# Side-chain swaps in a minibinder against ribosomal protein bS16

A tyrosine on a β-strand of the small ribosomal subunit protein bS16 lay in the midst of the site studied here, between nonpolar side chains and a fringe of lysines and arginines. The starting binder was a 78-residue miniprotein. Every structure and binding outcome described below was computed, and none was tested by experiment.

Target sequence: MAVRIRLRRMGAKKRPYYRLVVADSRVPRDGSYIEAIGSYDPMTEPAVIKVDVEKALLWLSRGAQPSDSARQVLEKAGVLEKYKSGTAAGSGEEGEQNGALAGAGAQDGGTN

Starting binder: QSLFEGISFEELNILFYMYHRLIQRGEDPGMWYDDDIFTVEGLEEFRNLVEEIRHEYPQADDAIRILDKLIERAKRQQ

Here is the predicted structure of the unmutated complex.
């Protein structure tokens, strides 16, 4: 199953906002989704971004592919940096490679 | 491939902001797809509508520059 993270338009026609959702890539953009993991409101200054970082990291680790716009929202929220730190920090033990990986990189002492 | 490659969040946000400002004015440039096919005609219509209101929004000049970049890119991908 190909899973994507993408923006889904929500709200009123004259007051839209976006929900950041995990969905099957074969489902239409307006169709059902698996889980909401955040929101993005471009109509405020500055824009408001809310992301459930733990859920986002979990889905990324499961191979979910963000759309171009969702990727930018995740990057602005610091999620992609945390994901790279958690996966790239796996050498001695911070990482995603050794054994019981997913939690191991949480705290190696120098988190980013 | 990706039409938005190299587009920062700040640039993306400017486009989303202007798109929805047009919607609020009743000038719907058509459906915005963030990872679907963006046609050259759709991008050009969006740009033309932003240009009509550019004096009302300080973000409009930046939106036009970004849209011109996307239009050029979309033409090359055809």
């Amino acid at each position: 199953m190909a899973v994507r993270i993408r923006l889904r338009r929500m709200g009123a026609k004259k007051r839209p906002y976006y929900r950041l959702v995990v969905a099957d890539s074969r489902v239409p953009r307006d169709g059902s989704y698996i889980e909401a993991i955040g929101s993005y409101d471009p109509m405020t200054e500055p824009a408001v971004i809310k992301v459930d970082v733990e859920k986002a990291l979990l889905w990324l680790s499961r191979g979910a592919q963000p759309s171009d716009s969702a990727r930018q929202v995740l990057e602005k929220a610091g999620v992609l940096e945390k994901y790279k730190s958690g996966t790239a920090a796996g050498s001695g033990e911070e990482g995603e490679q050794n054994g019981a990986l997913a939690g191991a990189g949480a705290q190696d002492g120098g988190t980013n | 491939q990706s039409l938005f490659e190299g587009i920062s969040f700040e640039e993306l946000n400017i486009l989303f902001y202007m798109y929805h400002r047009l919607i609020q004015r009743g000038e719907d440039p058509g459906m915005w797809y963030d990872d679907d096919i963006f046609t050259v005609e759709g991008l050009e219509e969006f740009r033309n509508l932003v240009e009509e209101i550019r004096h009302e929004y300080p973000q409009a000049d930046d939106a036009i520059r970004i849209l011109d970049k996307l239009i050029e890119r979309a033409k090359r991908q055809q």

The binder's first helix lay across the site, with F9 and F16 both touching that tyrosine, target Y40. An acidic binder loop, D34 to D36, faced target R4 and R29. Each design was made from the working design, the best at that point, and compared with it. Swaps always refer to binder residues.

## The face of the first helix

F9Y was predicted to be deleterious. Binder F9 had sat among target Y40, A47, I49, V73 and K76, whereas the tyrosine lay against Q72 and E75 in a shifted pose. The hydrogen bond from binder N13 to target Y40 also disappeared. This largely nonpolar pocket probably accommodated the added hydroxyl poorly.

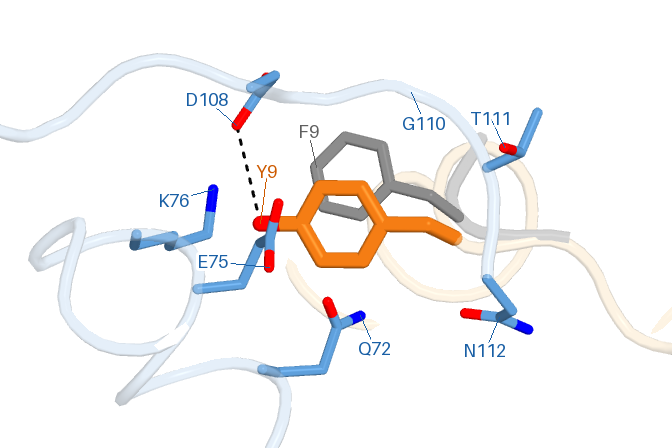
F9Y near target Q72, E75 and K76, with the old binder laid onto the new pose and the old side chain in gray, the new one in orange and target residues in blue. Dashes in these pictures mark polar contacts in a single prediction; a bond that most other predictions lack is treated as absent in the text.

F16R+Q24E sharply reduced predicted binding. Binder F16 had touched target L7, Y18, Y40 and P42, and Q24 had hydrogen-bonded to the backbone of target K14. The variant could not be placed reliably. A charge in the ring's nonpolar seat was a plausible cause, although the swaps were not separated.

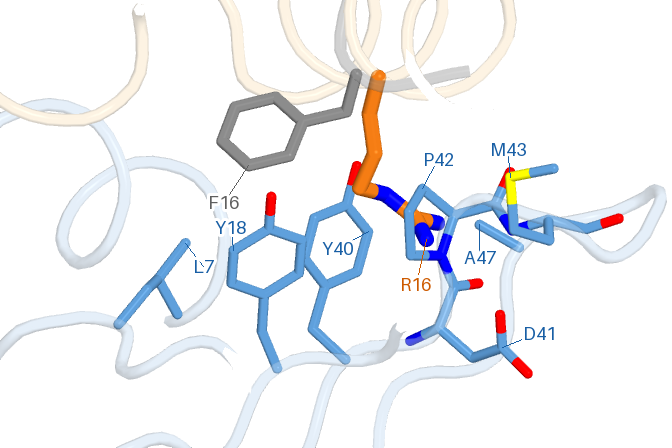
F16R near target L7, Y18, Y40 and P42, with the variant laid onto the earlier design's pose.

F9R was expected to reduce affinity. The pose shifted again, and the arginine lay outside the pocket, forming a salt bridge with target E75 close to the like charge of K84. The new ion pair apparently did not make up for the lost nonpolar contacts.

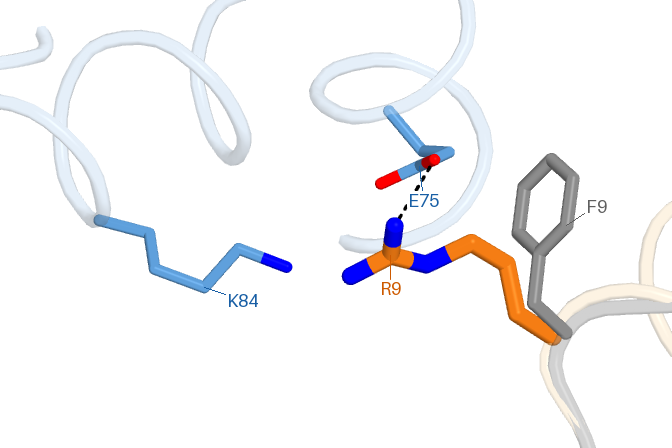
F9R with target E75 and K84, the old binder laid onto the new pose.

Q24M+L49F improved predicted binding and became the working design. Binder M24 traded the glutamine's hydrogen bond for contact with target K14 and P16, whose aliphatic stem and ring could suit a flexible nonpolar side chain. Nearby, binder H20 gained a hydrogen bond to the backbone of target P16. Position 49, in the second helix, made no lasting target contact before or after, but an effect through the binder's fold could not be excluded.

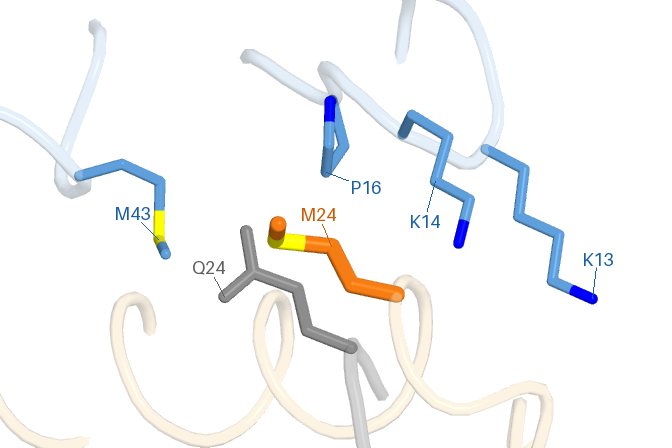
Q24M beside target K13, K14, P16 and M43.

## The loop after the first helix

W32Y was predicted to be neutral and was not kept. Both residues formed a main-chain hydrogen bond with target R9, while the side-chain contact moved from R9 to target D30. A bond between backbones can survive a change of ring, which may explain the tolerance.

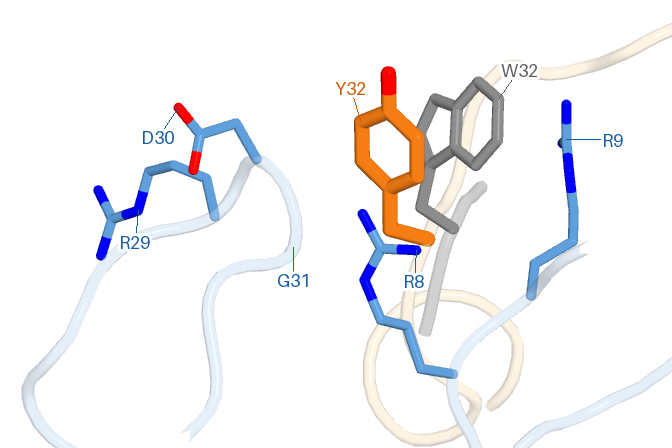
W32Y near target R8, R9, R29, D30 and G31.

Y19F+Y33V was predicted to be strongly deleterious. Binder Y33 had rested against target R6, R8 and G31 and hydrogen-bonded to the backbone of G31 and S32, and the short valine kept none of this. Position 19 only grazed the target with either ring. The loss at position 33 thus seemed the likelier cause, though neither swap was tried alone.

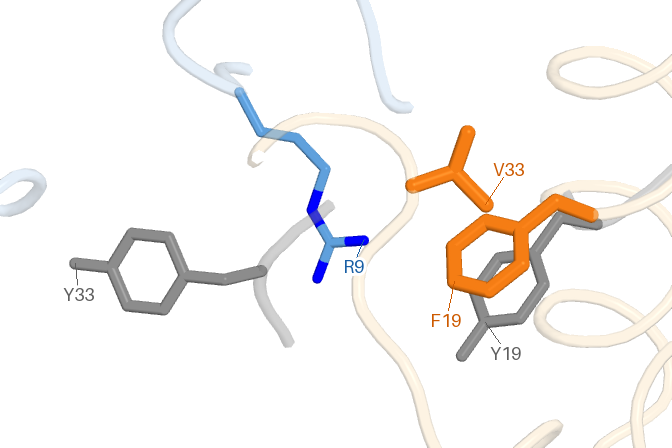
Y33V and Y19F with target R9, the old binder laid onto the new pose.

With D36Y, predicted binding was reduced. The aspartate had formed a salt bridge with target R29, whereas the tyrosine found no steady partner. An acidic side chain probably suited this arginine-rich edge better than an uncharged ring.

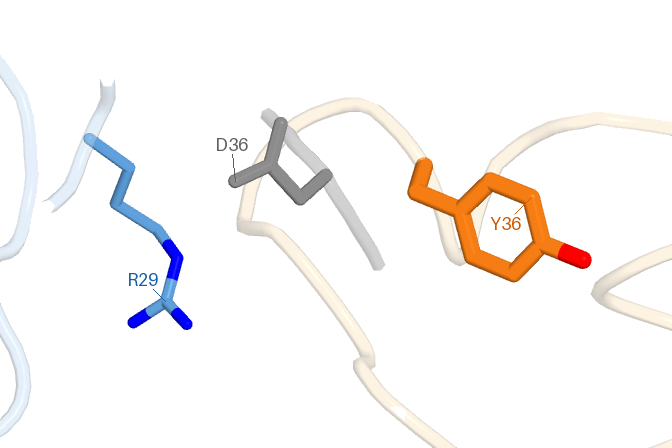
D36Y beside target R29.

## The target's Y18 and Y40 patches

H20N was expected to enhance affinity and was carried forward. Like the histidine, the asparagine hydrogen-bonded to the backbone of target P16 and touched P16, Y18 and M43. It gave up contact with target Y17 and P42 but added a hydrogen bond to Y18, suggesting that a compact polar group fitted here better than the larger ring.

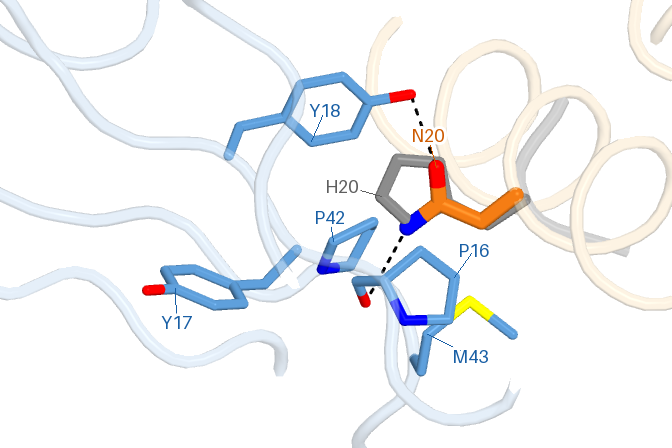
H20N among target P16, Y17, Y18, P42 and M43.

F9P caused a large drop in predicted binding. The phenylalanine had contacted target Y40, I49, V73 and K76, with a backbone hydrogen bond to Q72, while proline merely brushed Q72 and K76. Proline is short and lacks a backbone NH, so it probably failed both to fill the pocket and to preserve that bond.

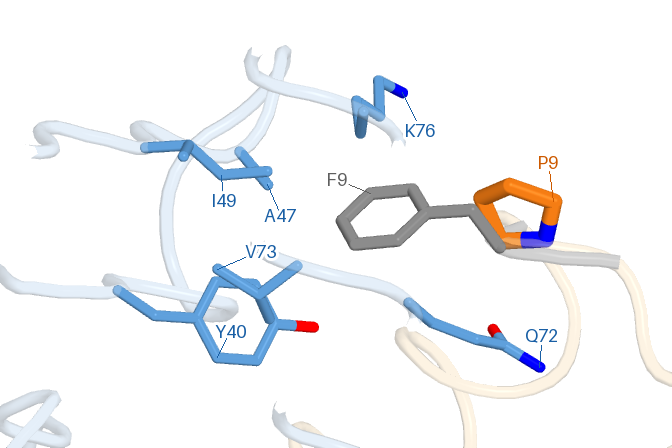
F9P near target Y40, I49, Q72, V73 and K76.

L12H+F16L was predicted to be deleterious. Binder H12 retained the leucine's contacts with target S69 and Q72 and added Y40. Binder L16 still touched target Y18, Y40 and P42 but no longer reached L7 or S69. Poorer filling at position 16 was a reasonable explanation, although the histidine may have contributed.

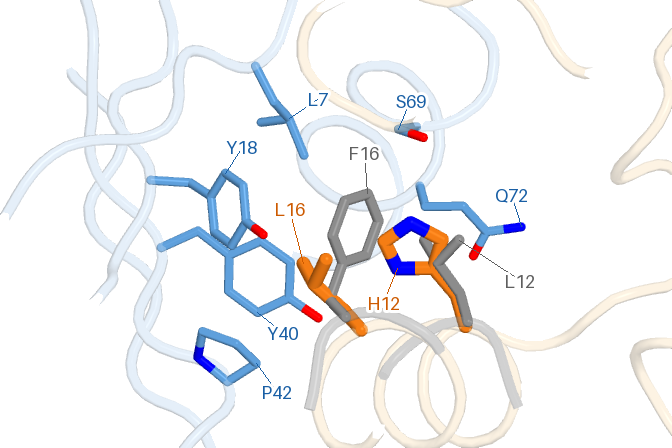
F16L and L12H among target L7, Y18, Y40, P42, S69 and Q72.

N20S left predicted binding unchanged, and the asparagine stayed. Serine lost the hydrogen bond to the backbone of target P16 but kept the one to Y18, along with contacts to P16 and M43. A small polar residue able to bond with Y18 therefore appeared sufficient.

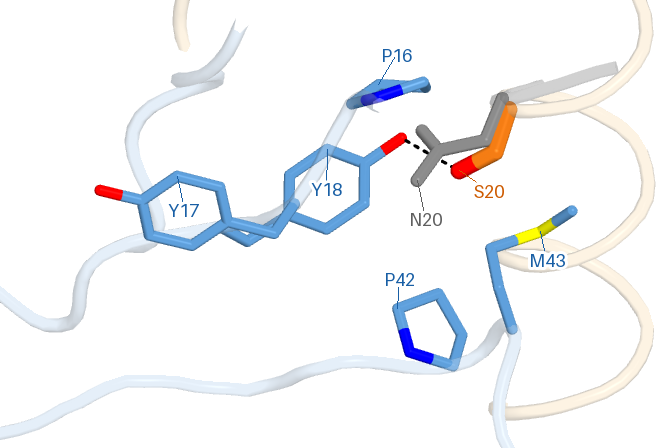
N20S near target P16, Y18 and M43.

L12V+R25M was predicted to be neutral and was not adopted. Valine at position 12 kept the contact with target Q72 and lost S69, while position 25 only skimmed target K13 as either residue. Neither position seemed to depend closely on its original side chain.

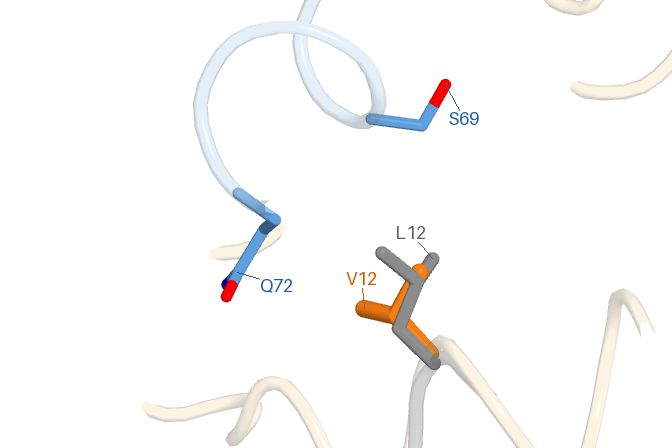
L12V beside target S69 and Q72.

F9Y, now made in the updated working design, again reduced predicted binding. This time the ring stayed against target Y40, I49 and K76, but it lost V73 and the backbone hydrogen bond to Q72. The hydroxyl thus seemed unfavorable even when the ring remained at the pocket.

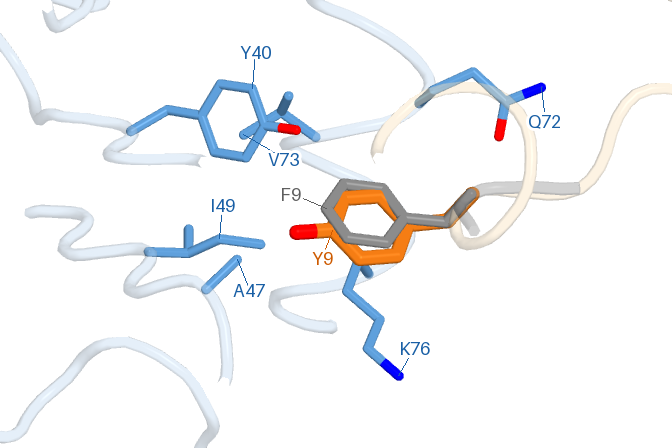
F9Y among target Y40, A47, I49, Q72, V73 and K76.

## The rim and core of the interface

E27L was predicted to be beneficial and joined the working design. Neither residue at this loop position made steady contact with the target. Elsewhere, binder Y19 gained a hydrogen bond to target R9 and contact with Y18, binder Y33 shifted from target R6 to L7, and binder W32 let go of R9. The benefit may have been indirect, through the loop's conformation, but the contacts did not establish a cause.

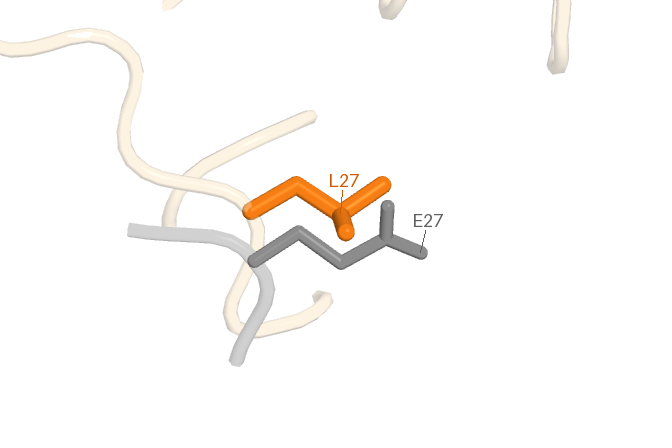
E27L, with no target residue close enough to be drawn.

F9L+G26Q was expected to reduce affinity. Leucine kept target I49 and K76 but lost Y40 and V73, consistent with an underfilled pocket. Binder Q26 lacked the glycine's faint contact with target K13, and the contacts gained with E27L reverted. Replacing a loop glycine can restrict the backbone, so either swap could have been responsible.

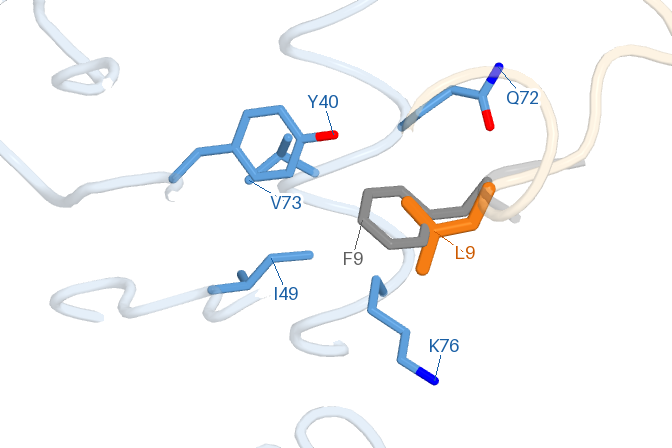
F9L near target Y40, I49, Q72, V73 and K76.

R21F reduced predicted binding. Arginine and phenylalanine both leaned against target M43, so the contacts left this result unexplained.

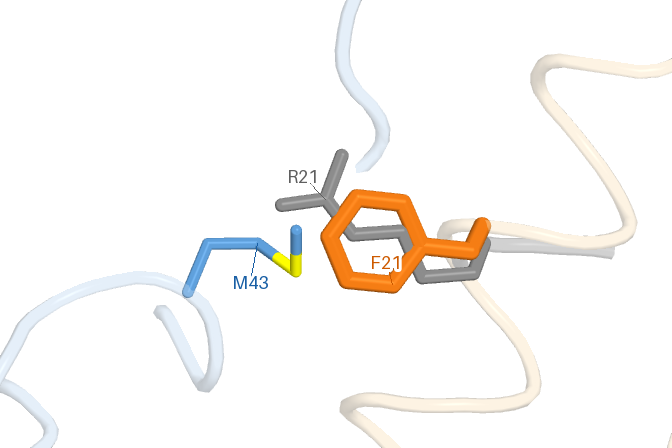
R21F beside target M43.

F16E was predicted to be severely deleterious. The phenylalanine had been surrounded by target L7, Y18, Y40, P42 and S69, and without it no dependable binding pose emerged. This single swap showed the importance of position 16, most likely because a carboxylate could neither replace the ring's contacts nor be buried cheaply.

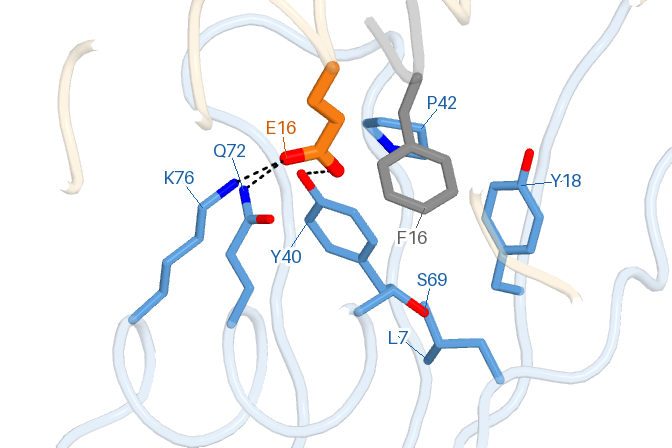
F16E near target L7, Y18, Y40, P42 and S69.

With E10M, predicted binding was unchanged, and the working design was retained. The glutamate's salt bridge to target K76 was lost, and methionine made no lasting contact. That ion pair may have contributed little, or a bridge gained between binder D36 and target R29 may have offset its loss.

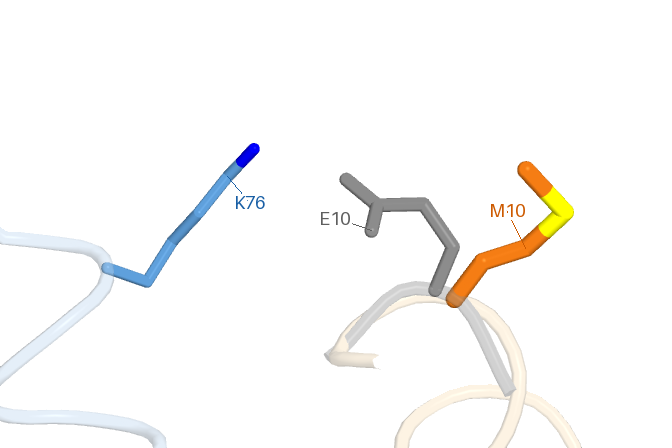
E10M beside target K76.

## The interface as a whole

The best design carried H20N+Q24M+E27L+L49F. Its predicted binding was greatly improved over the start, and its interface was modelled with confidence.

Final binder: QSLFEGISFEELNILFYMYNRLIMRGLDPGMWYDDDIFTVEGLEEFRNFVEEIRHEYPQADDAIRILDKLIERAKRQQ

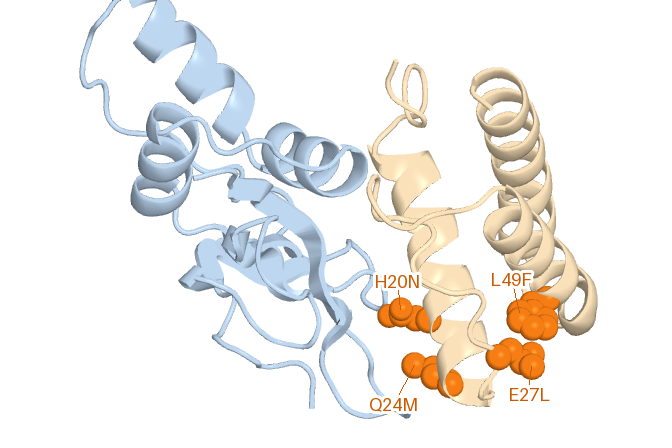
The final complex, with the target in pale blue, the binder in pale orange and the side chains that differ from the start as orange spheres.

The predictions favored two phenylalanines on the binder's first helix, flanking target Y40. Binder F9 filled the pocket lined by target I49, V73 and K76, and binder F16 covered target L7, Y18 and P42. Every design that replaced either had lower predicted binding. The substitutions to avoid were above all a charge at position 16 and proline at 9, followed by tyrosine or arginine at 9. Leucine at either position also fared poorly, though it was only tried alongside another swap.

Farther along the helix, the models favored a small polar residue at binder position 20, asparagine or serine, bonded to target Y18. They also preferred arginine to phenylalanine at 21. Methionine at 24, against target K14 and P16, was favored jointly with phenylalanine at 49. In the following loop, the predictions supported leucine over glutamate at 27, probably tyrosine at 33, and aspartate at 36, within an acidic stretch facing the target's arginines. Binder positions 10, 12, 25 and 32 tolerated some change.